The most distinctive residue of this site was a histidine near one end of a helix. Around it lay a phenylalanine and an alanine on the same helix, and beyond them a patch of mixed character: a few greasy side chains, two aspartates, and a short loop carrying a glutamate and a lysine. The target was a DUF3240 family protein from Thiomicrorhabdus, possibly only one domain of it. The binder was a nanobody. All structures and binding effects described here were computed; none was measured.

Target sequence: MTAVILKLVIDEGVFAAVSDSLLVFEKTPVEFNTLSIRSYSNEHQLEGIKEQVAGYLGKVQIEIRTTQEAYKDILSFLKAHHPKLESDYWVVPVLDSGKL

Starting nanobody sequence: QVQLVESGGGLVQPGGSLRLSCAASGIIFSEYSVGWYRQAPGKQRELVARSKKSGTTIYADSVKGRFTISRDNDKSTVYLQMNSLKPEDTAVYYCNIPYYNERIGGYEVSWGQGTQVTVSS

Structure prediction before any mutation:
Amino acid sequence: MTAVILKLVIDEGVFAAVSDSLLVFEKTPVEFNTLSIRSYSNEHQLEGIKEQVAGYLGKVQIEIRTTQEAYKDILSFLKAHHPKLESDYWVVPVLDSGKL
Amino acid sequence: QVQLVESGGGLVQPGGSLRLSCAASGIIFSEYSVGWYRQAPGKQRELVARSKKSGTTIYADSVKGRFTISRDNDKSTVYLQMNSLKPEDTAVYYCNIPYYNERIGGYEVSWGQGTQVTVSS
């Protein structure tokens, strides 16, 4: 099995619901980490007053350790539970992994 | 075709109890994970409890120790026993079954229509 990191960037407001869905995914083991991030772009409009003053969107990046065989199933599971979820995702190959 | 029907909701005083049922048809129940979710007005639907097909159960932190999920595979029914109810538990409760659809190569989720639980002070 080829190891990959599935990365998602989602609005902070939907993070709890998405996290719950990941924790109940059963087809494969799921481990993920999260990062609070500031999202900047020269292409998108900022809608909230807070974001317009700050110049960025507050987001959460979720990094899911999975496989090339399983990441699409995780994506379909999330979309099935959250049909209105809008997130960019990308998949990063893992050259090697282990425990010290 | 999976159909889910929730029942057992109602009005109850704080500290009271209710038992919700979710009857499923069109499936071999023991082969599926079944979850209870709830949605209060103006809020997103949230996981309450899940009974995995392995027999493992998962609970939201807000309900641990108060709610118990159980299933009867022979009757294709999952239950949610709700004790020590609080006004914050007021919501429409839904059950769901995620399943893998081989034809499309992805997951789909069946939801019931929901049952209202109201905990009034």

Residues are numbered sequentially along each chain, not by an antibody scheme.

The histidine was H81 of the target. In the starting model, the binder's third loop (CDR3) covered its helix: N96 hydrogen-bonded to H81, P98 packed against F77 and H81, and V109 sat on A80 and H81. Y107, also in CDR3, lay among F25, D73, S76 and F77, and its backbone hydrogen-bonded to S76. Y100 hydrogen-bonded to D73. On the other side of the site, R50 and K52 of CDR2 rested on the target's V24 and E26, and the framework residue L47 rested on D20.

## Step 1: P98→K

With P98→K, the binder was predicted to hold the target far less firmly, so the starting design remained the working design. P98 had sat in CDR3 against the target's F77 and H81, a compact nonpolar side chain on a largely aromatic surface. With lysine there, the modelling gave no placement of the binder that could be trusted, so there were no new contacts to compare. A likely reason is that a long, charged side chain was a poor substitute for a small greasy one against F77.

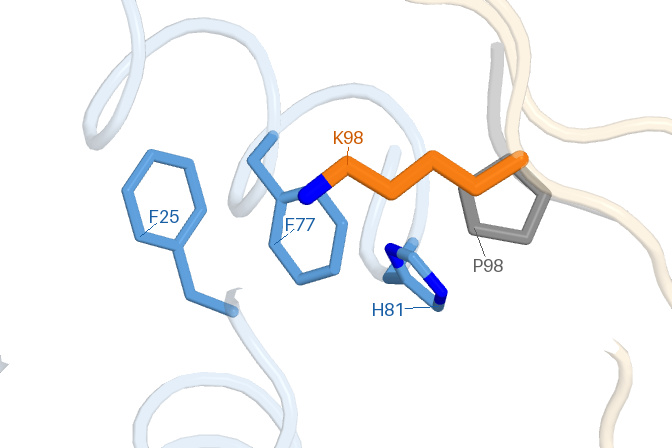
P98→K in close-up, with the old side chain in gray, the new one in orange and the target's F25, F77 and H81 in blue; the variant is laid onto the earlier design's pose. Here and below, any dashes link polar atoms that lie close in one sampled model; the discussion ignores those that don't recur across predictions.

## Step 2: S33→G

Within the binder, the S33→G change was predicted to increase its affinity for the target, and G33 was carried forward in the working design. Position 33 is in CDR1, at the edge of the interface near the target's E26. Serine had made only marginal contact with that glutamate, and glycine did the same. The listed contacts therefore do not explain the gain. Glycine did remove a small polar side chain, which may have eased the fit, but nothing in the model showed this directly.

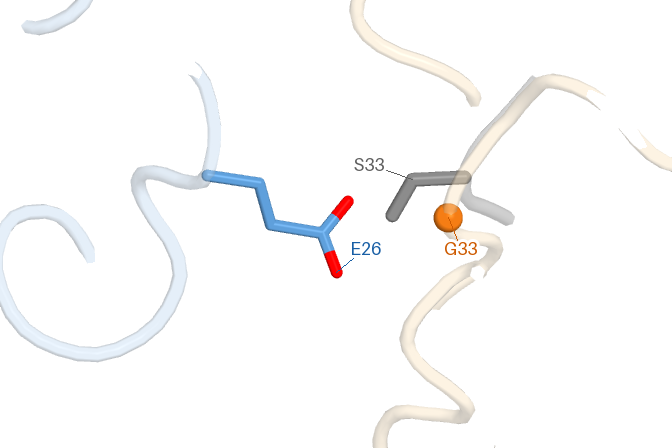
S33→G in close-up, with the target's E26.

## Step 3: Y107→M

When Y107→M was introduced into the working design, predicted binding to the target declined sharply, and Y107 was kept. This CDR3 tyrosine had touched the target's F25, D73, S76 and F77 together, while its backbone hydrogen-bonded to S76. The methionine version yielded no reliable docked arrangement. Methionine is greasy and fairly long, but it has neither an aromatic ring nor a hydroxyl. The result suggests that greasiness alone could not replace tyrosine in a pocket with both aromatic and polar neighbors.

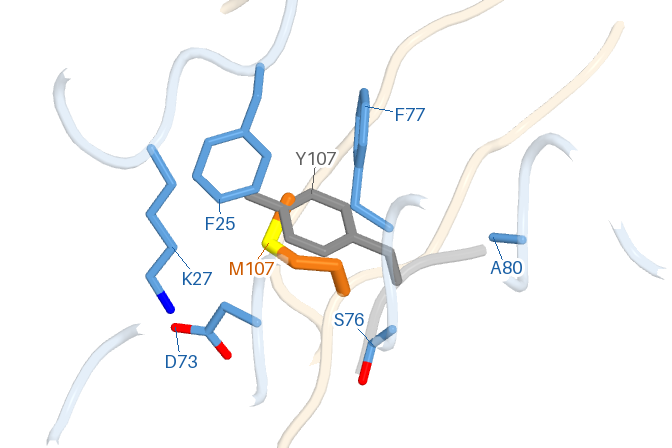
Y107→M in close-up, with the target's F25, K27, D73, S76, F77 and A80.

## Step 4: Y107→K

With Y107→K installed, the nanobody was expected to prove a far inferior binder, and the working design again kept its tyrosine. The starting contacts were those of the previous step: F25, D73, S76 and F77 on the target, plus the backbone hydrogen bond to S76. Lysine left the model without a credible pose. It could in principle have attracted the negative charge of D73, but it also lacks a ring to set against F25 and F77, and that loss probably mattered more.

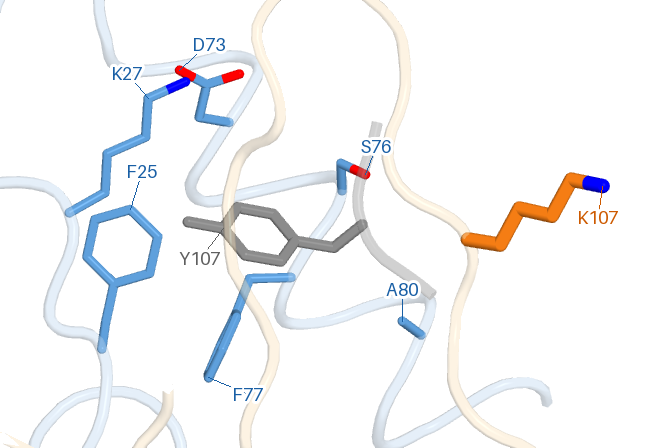
Y107→K in close-up, with the target's F25, K27, D73, S76, F77 and A80; the variant is laid onto the earlier design's pose.

## Step 5: G33→D

With G33→D, the binder was predicted to hold the target much less firmly, so glycine stayed at position 33. G33 had lain beside the target's E26 with very little contact. Once aspartate was there, no binding arrangement emerged with any confidence. Aspartate brought both extra bulk and a negative charge next to a negatively charged glutamate. Either could have done the damage, and this mutation alone could not separate them.

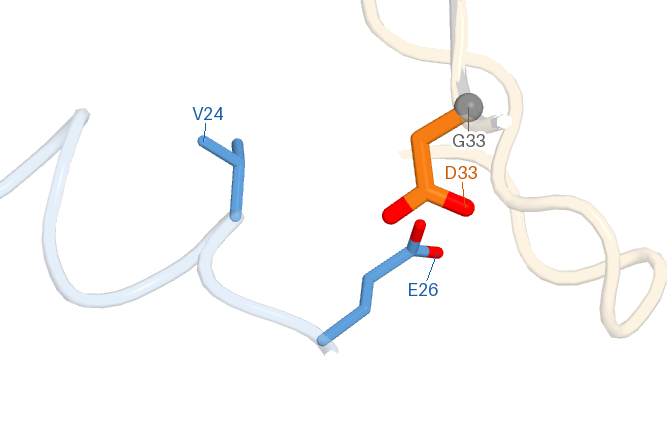
G33→D in close-up, with the target's V24 and E26; the variant is laid onto the earlier design's pose.

## Step 6: V109→I

Within the binder, the V109→I change was not predicted to alter its affinity for the target appreciably, and the working design kept valine. V109, late in CDR3, had rested on the target's A80 and H81. Isoleucine rested on the same two residues. The two side chains are both branched and nonpolar and differ by a single carbon, so it is reasonable that this small surface accepted either one without a clear preference.

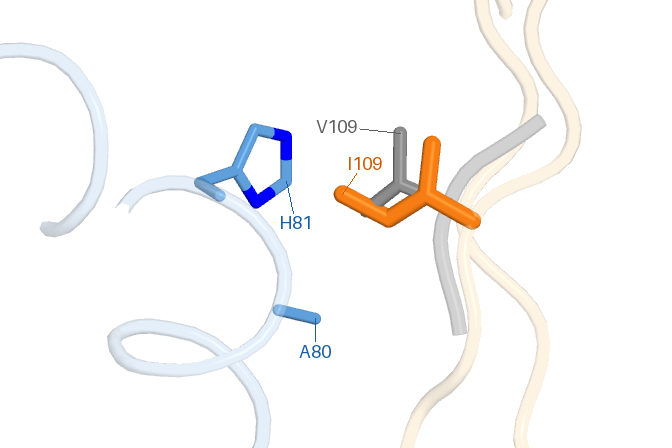
V109→I in close-up, with the target's A80 and H81.

## Step 7: G33→K

When G33→K was introduced into the working design, predicted binding fell steeply, and G33 was retained. The glycine had barely met the target's E26. Lysine carries the charge opposite to that glutamate, so a favorable pairing might have been imagined, yet the model settled on no dependable pose. Since both a negative and a positive side chain failed here, repulsion from E26 cannot be the whole story. A simpler reading is that this spot had little room for a longer, charged side chain of either sign.

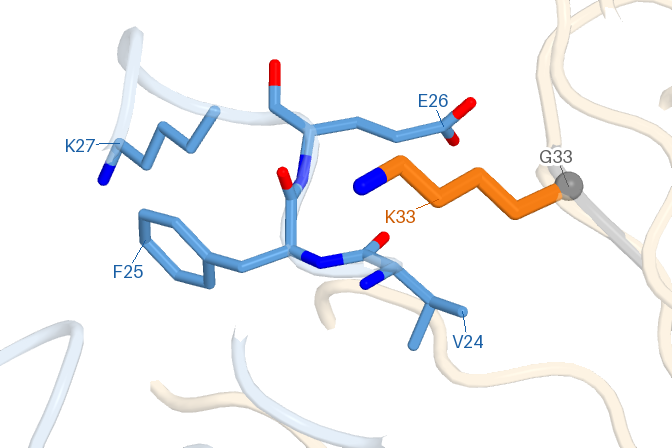
G33→K in close-up, with the target's V24, F25, E26 and K27; the variant is laid onto the earlier design's pose.

## Step 8: R50→F

With R50→F installed, the nanobody was expected to prove a superior binder, and F50 joined G33 in the working design. Position 50 is in CDR2, facing the target's V24. Arginine had packed against that valine, and phenylalanine did too, but with an aromatic, uncharged surface that probably suits a greasy partner better. Other contacts appeared nearby: the side chain of K52 hydrogen-bonded to the backbone of L23, and I58 packed on L23. Y100 also hydrogen-bonded to D73, as it had in the starting model. The share of the gain due to each contact is unknown.

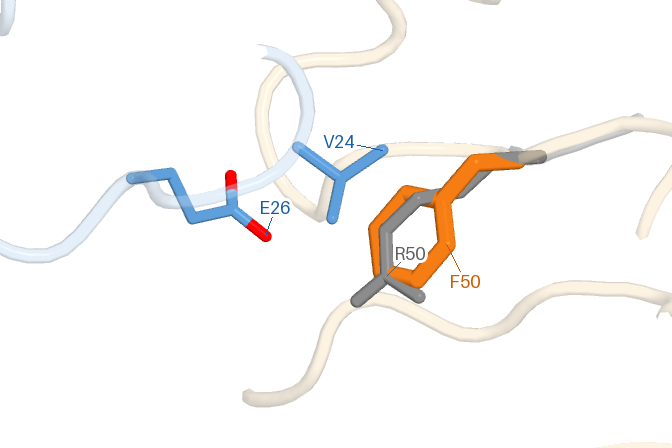
R50→F in close-up, with the target's V24 and E26.

## Step 9: G105→F

With G105→F, the binder was predicted to hold the target about as firmly as before, and the working design kept its glycine. G105 is in CDR3, at the margin of the site, where it had only grazed the target's D73. The much larger phenylalanine did no more than that. A big aromatic side chain seems to bring little when it has no greasy surface of the target to cover, and here it found none.

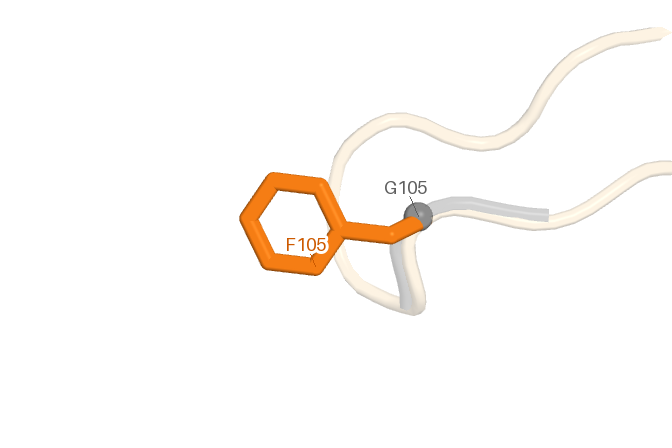
G105→F in close-up, with no target residue close enough to be drawn.

## Step 10: N96→Q

Within the binder, the N96→Q change was predicted to increase its affinity for the target, and Q96 entered the working design alongside G33 and F50. N96, early in CDR3, had hydrogen-bonded to the target's H81, and glutamine kept that bond. The two side chains end in the same amide group, but glutamine is one carbon longer, which may have let it reach the histidine more comfortably. Meanwhile Y100 lost both its hydrogen bond to D73 and its packing there. The predicted gain came despite that loss, so the Y100 contact did not appear essential.

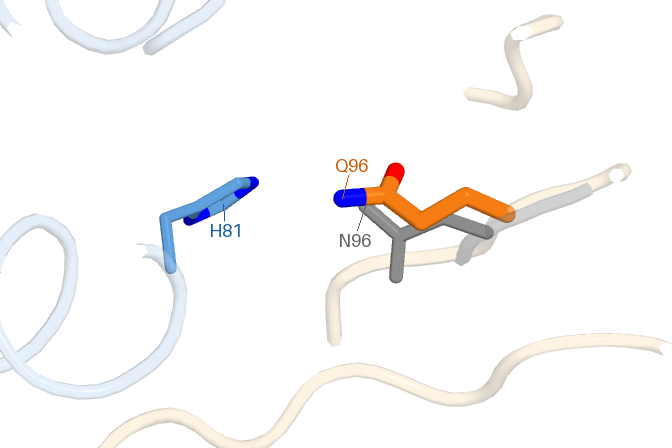
N96→Q in close-up, with the target's H81.

## Step 11: Y107→L

When Y107→L was introduced into the working design, predicted binding to the target dropped by a wide margin, and the tyrosine stayed. In the working design Y107 still touched F25, D73, S76 and F77 and still made its backbone hydrogen bond to S76. With leucine, no convincing placement on the target was found. Leucine, like methionine, is nonpolar but not aromatic, so this result again pointed to the tyrosine ring, its hydroxyl, or both as the feature being missed.

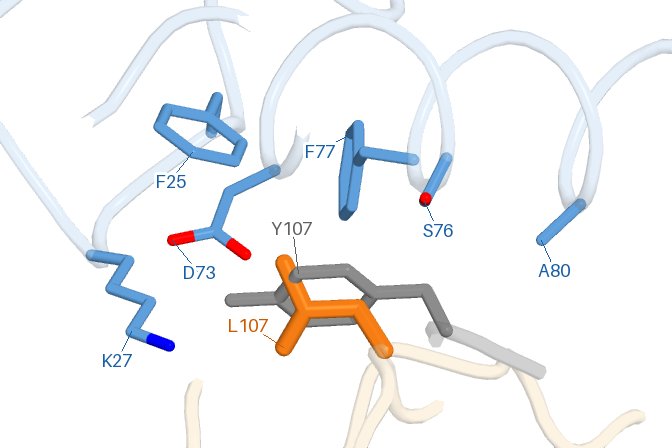
Y107→L in close-up, with the target's F25, K27, D73, S76, F77 and A80.

## Step 12: Y107→Q

With Y107→Q installed, the nanobody was expected to prove a far inferior binder, and Y107 remained in place. This variant was informative because its contacts could be read. Glutamine kept the backbone hydrogen bond to S76 and still packed on S76 and F77, but it no longer reached F25 or D73. Nearby, P98 also lost its packing on H81. The backbone bond was evidently not enough by itself. The likely deficit was the broad aromatic surface, which a slim polar side chain cannot supply.

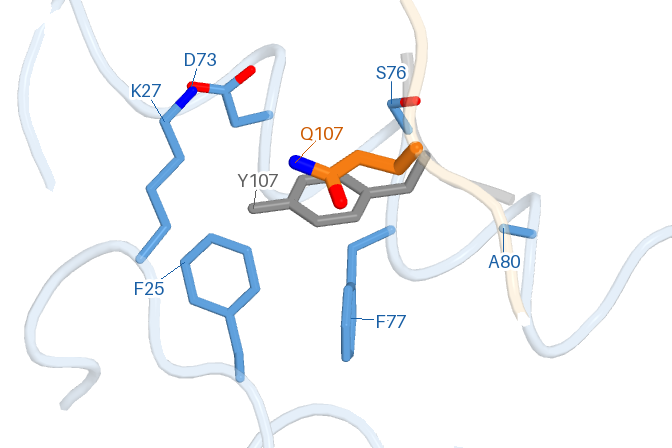
Y107→Q in close-up, with the target's F25, K27, D73, S76, F77 and A80.

## Step 13: F50→R

With F50→R, the binder was predicted to hold the target far less firmly, so F50 was kept. This mutation restored the starting residue at position 50, now in a design that also carried G33 and Q96. Arginine still packed on the target's V24, as phenylalanine had, but K52 lost its own packing on that valine. The result agreed in direction with step 8 and supports the same inference: an aromatic, uncharged side chain suits V24 better than a charged one.

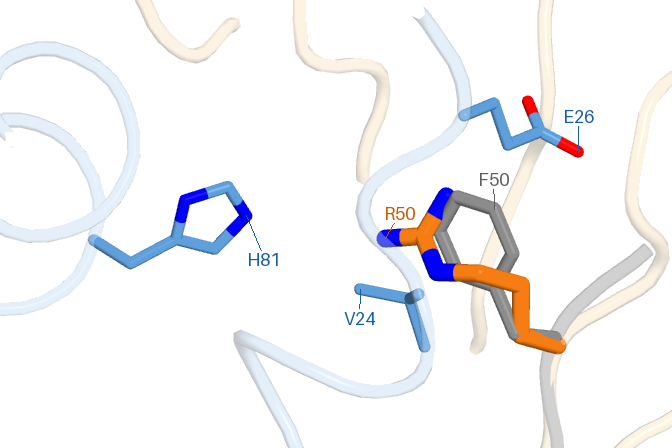
F50→R in close-up, with the target's V24, E26 and H81.

## Step 14: I58→V

Within the binder, the I58→V change was not predicted to alter its affinity for the target noticeably, and the working design kept isoleucine. I58, in CDR2, had packed on the target's L23 and V24. The shorter valine kept V24 but lost L23. The backbone hydrogen bond from G33 to E26 also disappeared from the model. Neither loss carried a visible penalty. The shared nonpolar character of the two side chains probably preserved most of what this position offered.

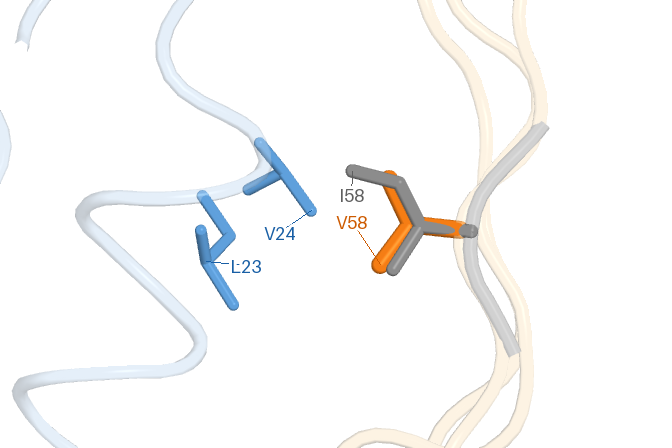
I58→V in close-up, with the target's L23 and V24.

## Step 15: Y100→R

When Y100→R was introduced into the working design, predicted binding to the target held roughly steady, and Y100 stayed. The CDR3 tyrosine had by then only brushed K27 and D73. Arginine engaged much more visibly, packing on D73 and forming a salt bridge with it, but it also placed a positive charge close to the target's K27. The attraction to one residue may have been offset by repulsion from the other. A new salt bridge did not guarantee a better prediction.

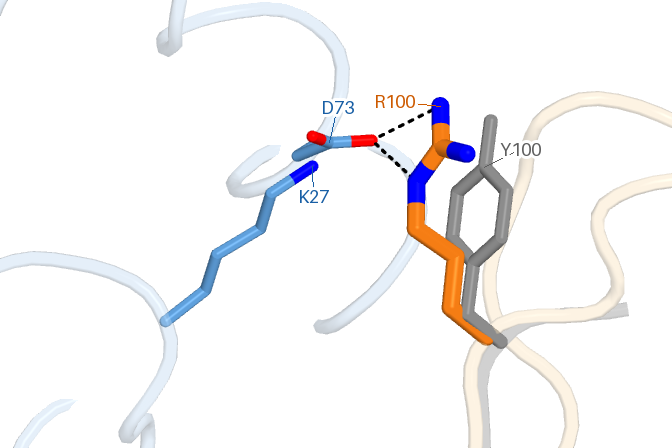
Y100→R in close-up, with the target's K27 and D73.

## Step 16: S54→R

With S54→R installed, the nanobody was expected to prove an equivalent binder, and the working design kept serine. S54, in CDR2, had only skimmed the target's E26. Arginine has the charge to pair with a glutamate, yet it made no lasting contact with the target in the model. A long, flexible side chain at the rim may simply have stayed in solvent, which would fit the lack of change.

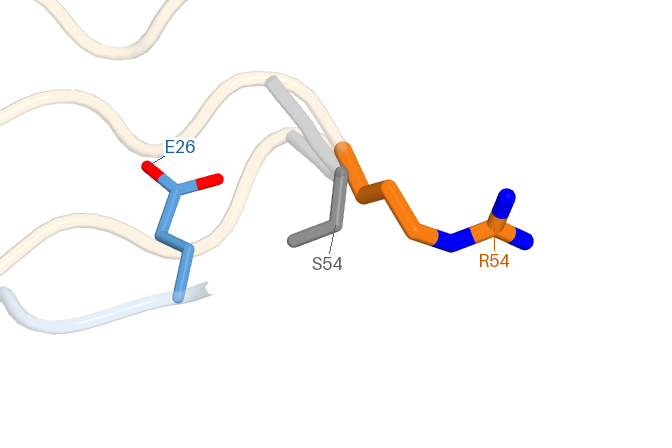
S54→R in close-up, with the target's E26.

## Step 17: K53→I

With K53→I, the binder was predicted to hold the target about as firmly as before, and K53 was kept. This CDR2 residue had packed on the target's E26 and hydrogen-bonded to it through its backbone. Isoleucine did both as well, although G33 lost its backbone hydrogen bond to the same glutamate. Because the bond at position 53 came from the main chain, it could survive the change of side chain. That may be why removing lysine's positive charge beside E26 made so little difference.

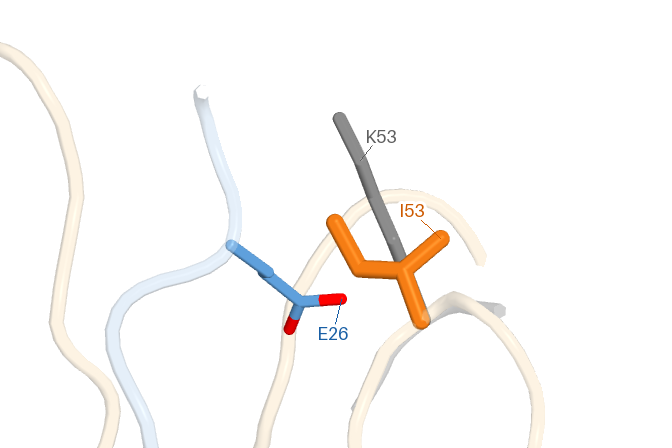
K53→I in close-up, with the target's E26.

## The final design

The best design overall was the one that had stood since step 10, carrying S33→G, R50→F and N96→Q. It was predicted to bind far better than the starting nanobody, with moderate confidence in the modelled interface.

Final nanobody sequence: QVQLVESGGGLVQPGGSLRLSCAASGIIFSEYGVGWYRQAPGKQRELVAFSKKSGTTIYADSVKGRFTISRDNDKSTVYLQMNSLKPEDTAVYYCQIPYYNERIGGYEVSWGQGTQVTVSS

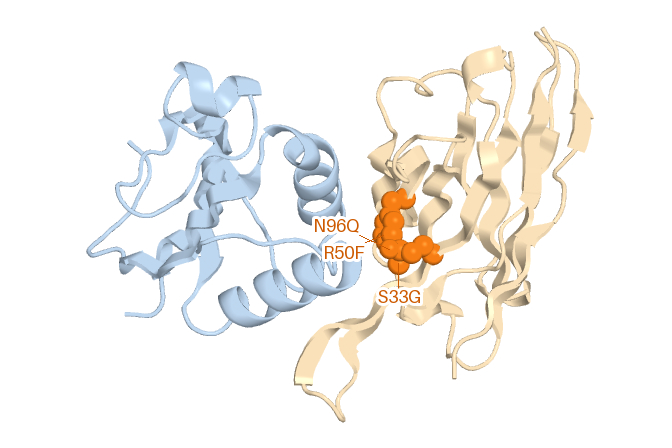
The whole final complex, with the target in pale blue, the binder in pale orange and the side chains that differ from the start as orange spheres.

## What this target wants from a binder

The predictions favor a CDR3 that covers the helix bearing F77 and H81 with side chains of modest size and the right polarity. Position 107 was the most demanding. Tyrosine there met F25, D73, S76 and F77, and methionine, lysine, leucine and glutamine were all predicted to be far worse. An aromatic residue is the natural inference, but no other aromatic was tried, so the roles of ring and hydroxyl remain unseparated. At position 98, proline suited F77 and H81, while lysine was strongly disfavored. At position 96, an amide that hydrogen-bonds to H81 served well, with glutamine favored over asparagine. At position 109, valine and isoleucine were interchangeable against A80 and H81.

On the CDR2 side, position 50 favored phenylalanine over arginine against V24, a preference seen in both directions. Position 58 accepted isoleucine or valine, so a branched nonpolar residue seems sufficient. K52 reached the backbone of L23 and packed on V24 and E26, and L47 packed on D20, but neither was varied, so their importance is untested.

In CDR1, position 33 favored glycine. Serine was less favored, and aspartate and lysine were both strongly disfavored, so charged side chains are best avoided there whatever their sign. The reason for glycine's advantage remains uncertain: its backbone bond to E26 was lost in some variants without a predicted cost.

The rim was more forgiving. The changes tried at positions 53, 54, 100 and 105 made little predicted difference, even when one formed a salt bridge with D73. The predictions therefore favor protecting the tyrosine, proline and amide of CDR3, keeping a greasy face toward V24, and expecting little from added charge or bulk at the edges.